User: The target is a DUF6883 domain-containing protein from Cytophagales: MPGRENAIVEDSKIAGYLLNLQHPDGRSKAGFFLRAGFGLGQAEEFRELLLRQAMWHQVSKTEQTKFGTKYIIDGIVETPHHFSFNLRTVWMLGADSEQPKLVTAYPLTP

The starting binder is a nanobody, numbered sequentially along its chain: EVQLVESGGGLVQAGGSLRLSCAASGSISSIIMMGWYRQAPGKQRVVVASITSSGRTDYSNSVKGRFTISRDNAKNTVYLQMNSLKPEDTAVYYCWLALSSNKQYWGQGTQVTVSS

Structure prediction before any mutation:
């Protein structure tokens, strides 16, 4: 993924979406991540997990959009609580940007 | 603003060792991750090793078993112990860090040259 060393995970994406049990589109993801050990008190650990995914895992798919390129990165992650799962992260790199931004993240079923 | 200063590069014979250091200074908030990249002549800059605030390490396959990353949290300093050096390890080595504020910083780089 171009610019993976500059990847951004916005605070609103973590607290407002992926770890937000009240978010209409994200609550099932938030439920899973909470069971994996990531509540709002673990937001820094969650960002670390997402950035490690961007840094060390290969791109599984690319998708062109009118706003830029989506990069899909899949990989097995181990949490600080010795729990492992297959994680999909989706990153958007805008046409004129060098910083991919996290769009979403969710577990993949085995 | 954060500044990263690398040291410890130089010329070494194949099979030798070097220890790189990188000290972070300035307006440092919570560090999530620190690491080392390298760029050989005419090649892309690639990740060599990283270490998280919790101490989790990751290495490229080309350096596993030869290189060790470590950190001193009190000094905001990251180290790269490079053993069993090979000519293909010749590169400019860059220190890198990421803060919880979504800011990333790079050092100016230090040259490592391994002669056969």
């Amino acid at each position: 993924m171009p610019g993976r060393e500059n990847a951004i995970v916005e605070d609103s994406k973590i607290a407002g979406y992926l770890l937000n049990l009240q978010h209409p589109d994200g609550r099932s993801k938030a439920g899973f991540f909470l069971r994996a050990g990531f509540g709002l008190g673990q937001a820094e650990e969650f960002r670390e997990l997402l950035l490690r995914q961007a840094m060390w895992h290969q791109v599984s798919k690319t998708e062109q959009t009118k706003f830029g390129t989506k990069y899909i990165i899949d990989g097995i992650v181990e949490t600080p609580h010795h729990f492992s799962f297959n994680l999909r992260t989706v990153w958007m790199l805008g046409a004129d940007s060098e910083q991919p931004k996290l769009v979403t993240a969710y577990p993949l079923t085995p | 603003e954060v500044q990263l200063v690398e040291s410890g590069g130089g010329l070494v014979q194949a099979g030798g060792s070097l220890r790189l250091s990188c000290a972070a200074s300035g307006s440092i908030s919570s560090i999530i991750m620190m690491g080392w990249y390298r760029q050989a002549p005419g090649k892309q800059r690639v990740v060599v090793a990283s270490i998280t605030s919790s101490g989790r390490t990751d290495y490229s396959n080309s350096v596993k078993g030869r290189f060790t990353i470590s950190r001193d949290n009190a000094k905001n300093t990251v180290y790269l112990q490079m053993n069993s050096l090979k000519p293909e390890d010749t590169a400019v080595y860059y220190c890198w860090l990421a803060l919880s504020s979504n800011k990333q910083y790079w050092g100016q780089g230090t040259q490592v040259t391994v002669s056969s």

How does it sit?

Advisor: All structures and binding effects here are computed predictions, not measurements. The binder's CDR1 lies against a target helix bearing Glu44, Arg47, Glu48, Arg52 and Met55. CDR2 meets target Glu48, Arg52, Trp56 and Glu78. CDR3 follows the target loop from Glu5 to Val9, hydrogen bonding to its backbone, while framework residues rest on target Glu5, Met55 and Trp56.

User: With that as the parent sequence, what does the binder edit Thr52Ala do?

Advisor: It is predicted to be neutral, so the parent sequence stays. Threonine hydrogen bonds to target Glu48 and touches Arg52; alanine only touches Glu48. Binder Asp58 also loses its salt bridge to target Arg52. The contacts don't explain why these losses are tolerated.

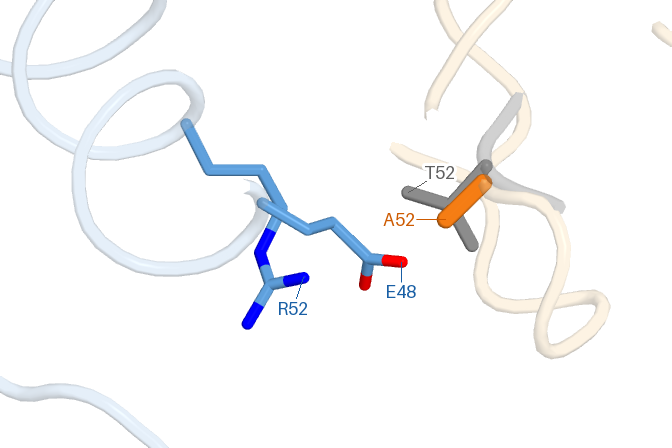
Thr52Ala near target Glu48 and Arg52, with the old side chain gray, the new one orange and target residues blue. These views use one predicted model apiece and draw its polar contacts as dashes; the text counts only contacts that most of the models share.

User: And Asp58Asn?

Advisor: Predicted affinity falls sharply. Aspartate pairs with target Arg52 and lies against Trp56, whereas the mutant cannot be placed reliably. Asparagine is similar in size but uncharged, which suggests the charge matters.

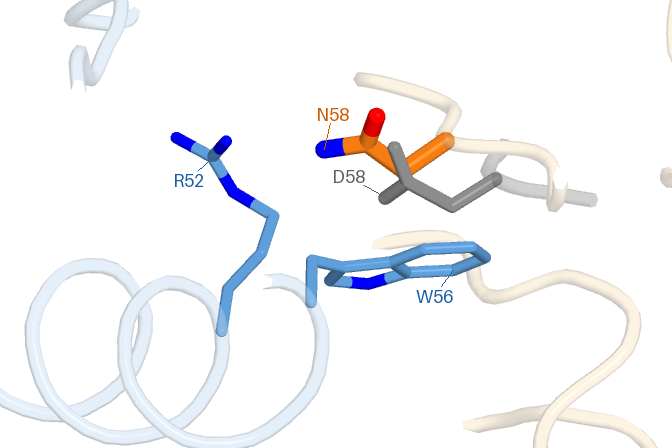
Asp58Asn beside target Arg52 and Trp56.

User: What about Ser30Gly with Asp58Glu?

Advisor: The pair is expected to hurt, and its placement is uncertain. Glycine removes the hydroxyl that can bond to target Glu44. Glutamate keeps the charge facing target Arg52 but may be too long. This mutant alone cannot separate the two effects.

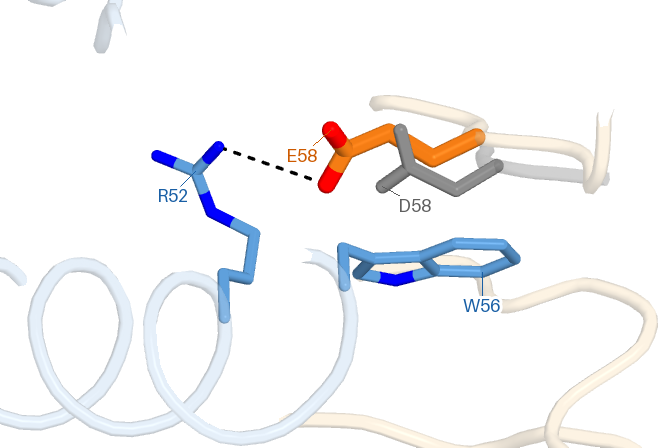
Asp58Glu beside target Arg52 and Trp56.

User: Asn102Arg with Gln104Glu?

Advisor: The modelled interaction gets much weaker, with no dependable binding geometry. The original residues hydrogen bond to the backbone of target Val9 and Ala7, respectively. Added bulk and altered charges may disturb that pairing.

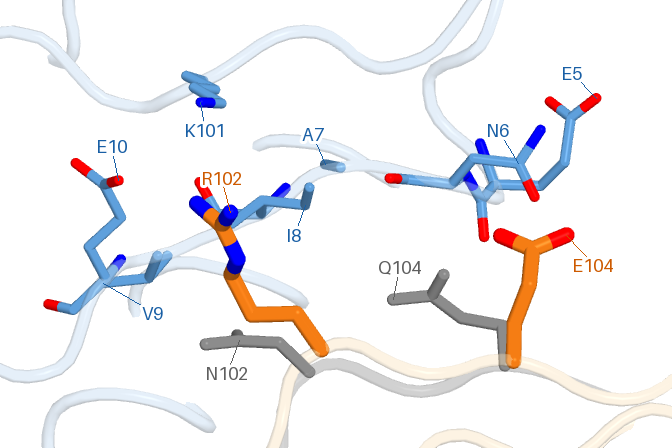
Asn102Arg and Gln104Glu laid onto the parent's pose, along target Glu5 to Glu10.

User: Ser54Gly with Arg56Phe?

Advisor: This mutant is predicted to be deleterious. Binder position 54 only grazes target Glu48 either way. Phenylalanine still touches target Arg52 and removes the repulsion there, but gives up arginine's salt bridge to target Glu78, possibly the greater cost.

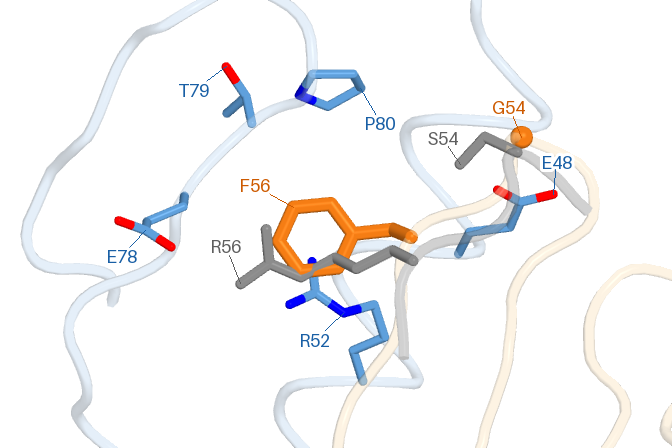
Ser54Gly and Arg56Phe near target Glu48, Arg52 and Glu78.

User: How does Met33Phe with Asn102Ala fare?

Advisor: Predicted affinity falls. Phenylalanine keeps methionine's contacts with target Arg52 and Met55 and adds Leu51. Alanine stays against target Ile8 but loses the bond to Val9's backbone. That loss may outweigh the extra packing, or the ring may fit poorly.

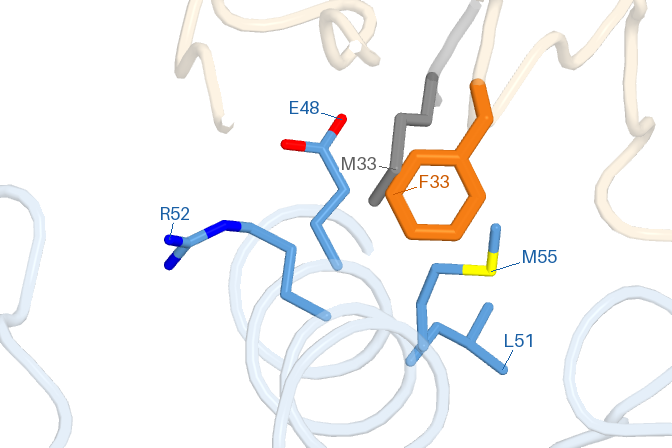
Met33Phe among target Leu51, Arg52 and Met55.

User: Thr52His?

Advisor: It is expected to hurt badly, and no trustworthy pose emerges. Since alanine is tolerated, the larger ring probably crowds the space threonine occupies against target Glu48 and Arg52.

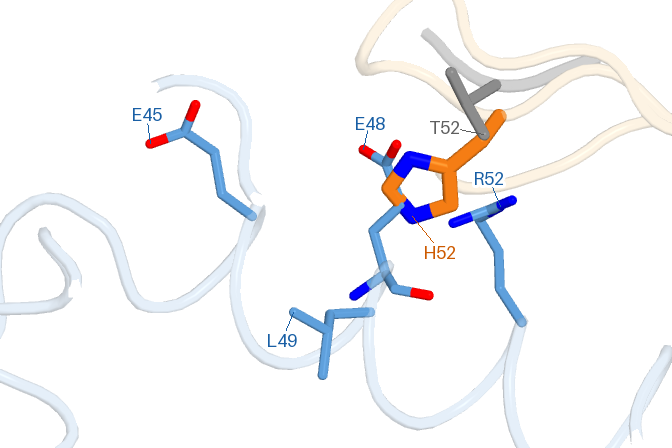
Thr52His laid onto the parent's pose, near target Glu48 and Arg52.

User: Ser54Glu with Asp58Glu?

Advisor: Together they are predicted to be strongly deleterious, leaving the binder's position unresolved. Binder Glu54 could repel target Glu48, which serine merely brushes, and the longer acid at 58 may pair poorly with target Arg52.

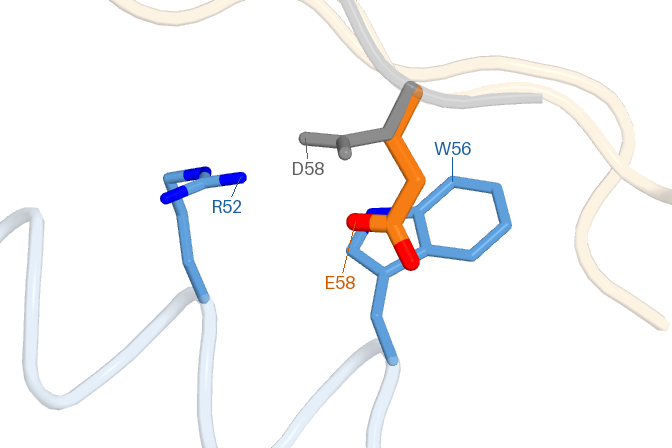
Asp58Glu laid onto the parent's pose, beside target Arg52 and Trp56.

User: Ser54Gly with Ser100Glu?

Advisor: Predicted affinity falls steeply, without a reliable pose to inspect. Binder Ser54 makes little contact, but Ser100 hydrogen bonds to target Glu44, so an acid there plausibly turns attraction into repulsion.

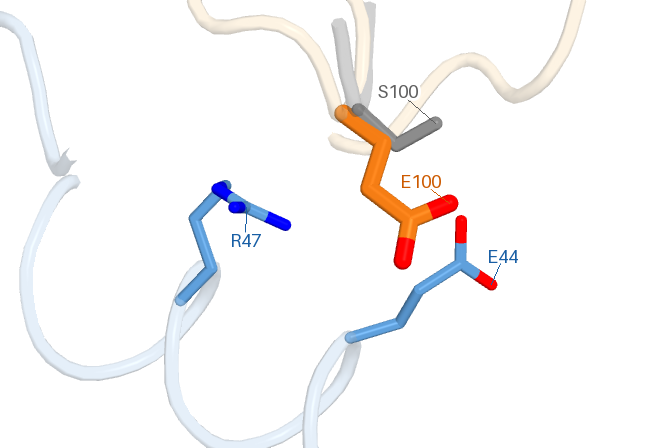
Ser100Glu laid onto the parent's pose, near target Glu44 and Arg47.

User: Ser54Asn with Ser100Pro?

Advisor: The modelled interaction gets weaker. Asparagine skims target Glu45 instead of Glu48, and proline touches target Glu44 without serine's hydrogen bond. Binder Thr52 and Arg56 also lose their polar links to target Glu48 and Glu78, suggesting a shifted fit.

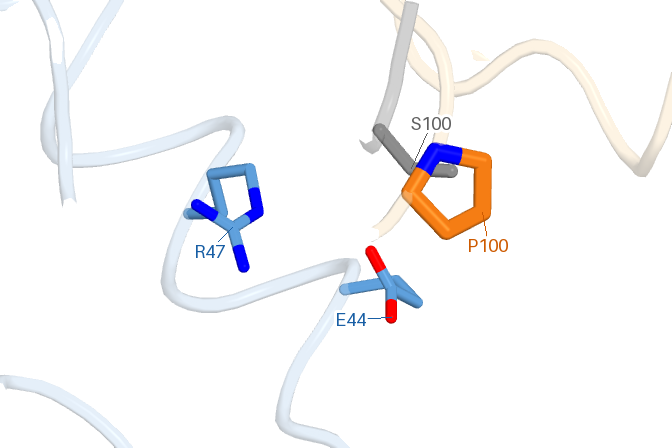
Ser100Pro near target Glu44 and Arg47.

User: Ser30Gly alone?

Advisor: Predicted affinity rises, and this mutant becomes the parent sequence. The hydrogen bond to target Glu44 disappears and glycine makes no lasting contact, but binder Ser53 gains a bond to target Glu48. Glycine's flexibility may let the loops settle. This points to Asp58Glu as the liability in their earlier pairing.

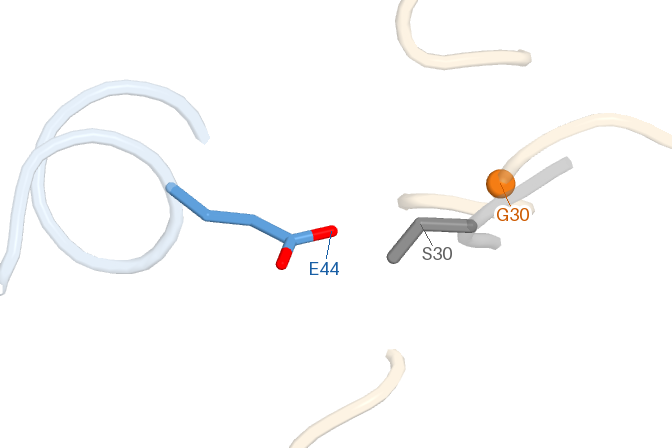
Ser30Gly near target Glu44.

User: Ser50Asn with Thr52Asp?

Advisor: That combination is expected to hurt greatly, and its binding mode is unclear. It replaces the serine that hydrogen bonds to target Trp56 and puts an acid where threonine touches target Glu48. Either could be responsible.

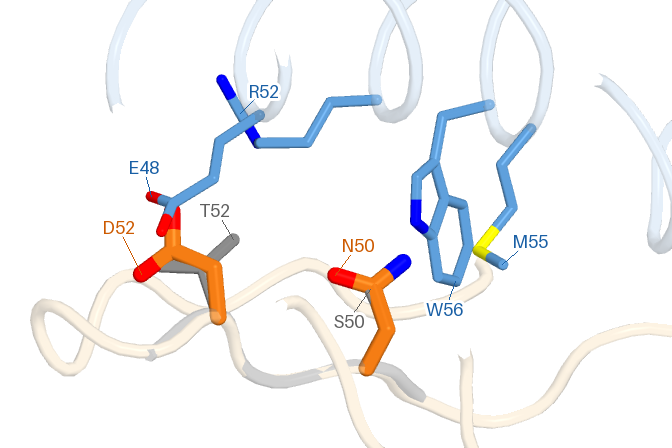
Ser50Asn and Thr52Asp laid onto the parent's pose, near target Glu48, Arg52 and Trp56.

User: Tyr59Arg with Gln104Arg?

Advisor: The modelled interaction gets much stronger, and both edits join the parent sequence. Before the edit, binder Gln104 only rests against target Asn6; arginine keeps that contact and bonds to the backbone of target Glu5 and Ala7. Its long reach and several hydrogen bond donors suit exposed carbonyls. Binder Ser53 and Ser54 also gain backbone bonds to target Glu48. Binder position 59 hardly reaches target Trp56 either way, so Arg104 is the likelier contributor, though neither edit is isolated.

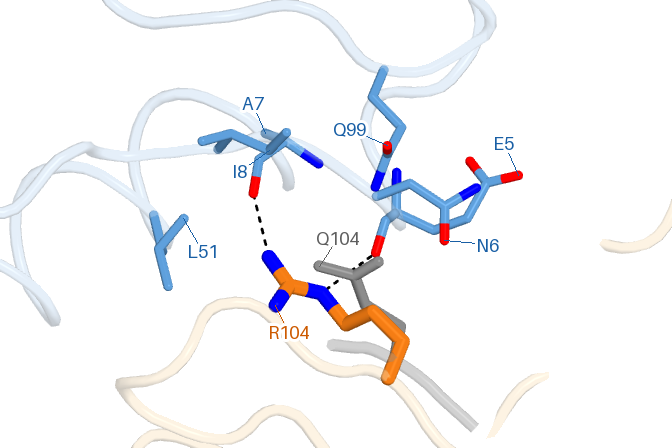
Gln104Arg beside target Glu5, Asn6 and Ala7.

User: Ser53His with Trp96Tyr?

Advisor: The pair is predicted to be beneficial, and both edits carry forward. Histidine keeps the backbone bond to target Glu48 but loses serine's side-chain bond. Tyrosine preserves packing against target Met55, and adds contact with Glu5 and a bond to its backbone, which tryptophan makes in the starting design but lacks here. That may explain the gain, but the credit cannot be divided.

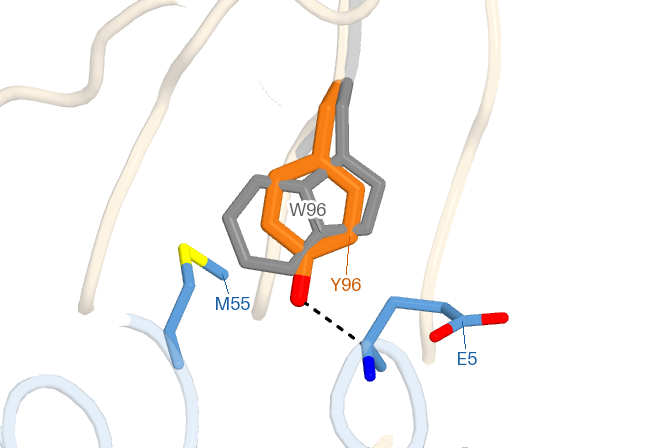
Trp96Tyr near target Glu5 and Met55.

User: Arg56Tyr with Ser100Asp?

Advisor: Predicted affinity holds about level, so the parent sequence is unchanged. Tyrosine stays against target Arg52, shedding both the repulsion there and the salt bridge to target Glu78, which may offset each other. Aspartate retains the backbone bond that Ser100 now makes with target Arg47.

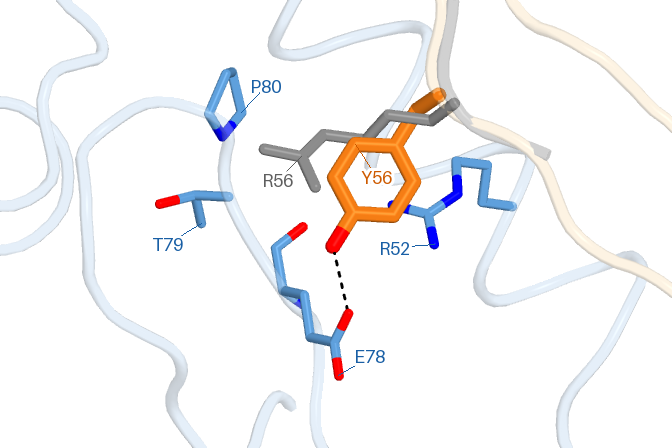
Arg56Tyr near target Arg52 and Glu78.

User: Arg56His with Asp58Tyr?

Advisor: This is expected to hurt. Both new rings touch target Trp56, but the salt bridges to target Glu78 and Arg52 vanish, as does binder His53's bond to target Glu48. Packing apparently fails to replace them.

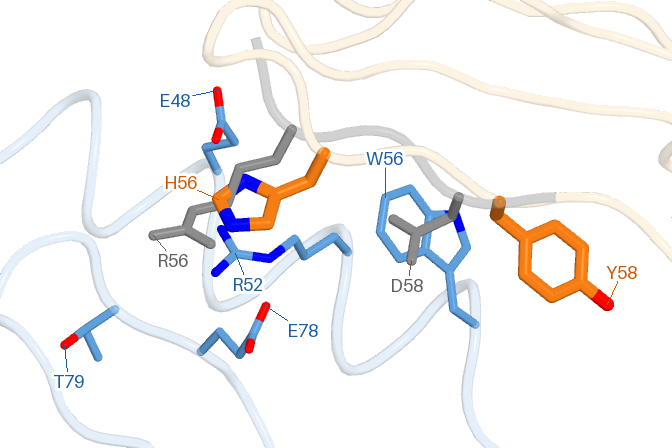
Arg56His and Asp58Tyr near target Arg52, Trp56 and Glu78.

User: Arg56Met with Arg104Pro?

Advisor: The modelled interaction gets far weaker. Methionine touches target Arg52, Glu78 and Pro80 without a salt bridge. Proline still meets target Asn6 but cannot donate the bonds to Glu5 and Ala7, and binder Asn102 lets go of target Ile8 and Val9. The loosened grip on that loop is probably the main cost.

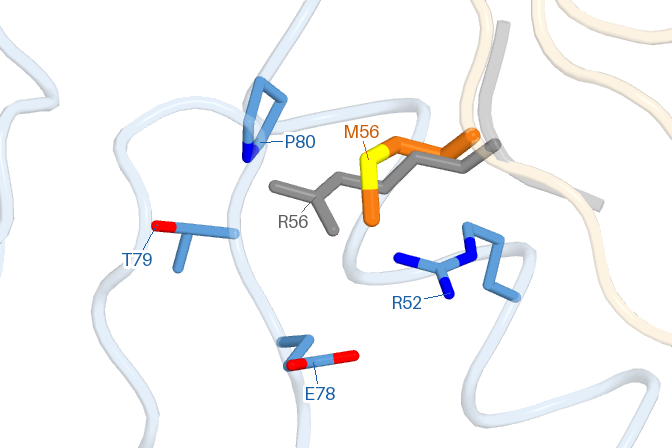
Arg56Met near target Arg52, Glu78 and Pro80.

User: Which design comes out best?

Advisor: The one carrying Ser30Gly, Ser53His, Tyr59Arg, Trp96Tyr and Gln104Arg, with a confidently modelled interface and predicted affinity far above the start: EVQLVESGGGLVQAGGSLRLSCAASGSISGIIMMGWYRQAPGKQRVVVASITHSGRTDRSNSVKGRFTISRDNAKNTVYLQMNSLKPEDTAVYYCYLALSSNKRYWGQGTQVTVSS

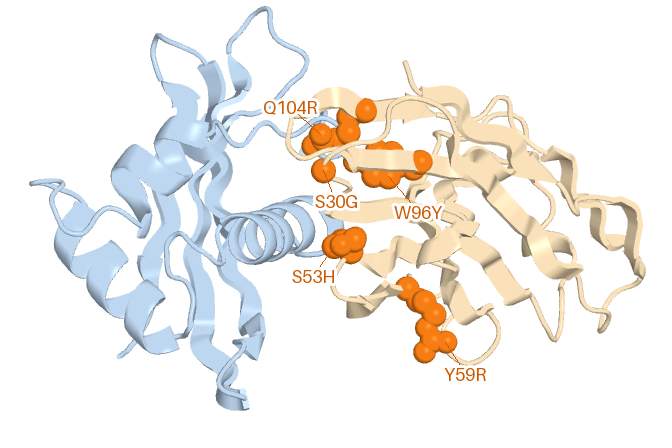
The final complex, with the target pale blue, the binder pale orange and side chains that differ from the start as orange spheres.

User: What does this target want from a binder?

Advisor: The predictions favor hydrogen bond donors for the backbone of the target's Glu5 to Val9 loop, here binder Tyr96, Asn102 and Arg104. Along the target helix they favor hydrophobic packing from binder Ile32, Met33 and Val47, Ser50 bonding to target Trp56, a small uncharged residue at binder position 52, and the short acid Asp58 facing target Arg52. Glycine suits binder position 30. Binder Arg56 reaches target Glu78, although tyrosine is tolerated there alongside Asp100.

On the binder, they argue against bulk at 52, neutralizing or lengthening Asp58, and removing donors at 102 or 104. Less certainly, because those edits come in pairs, they also disfavor acids near target Glu48.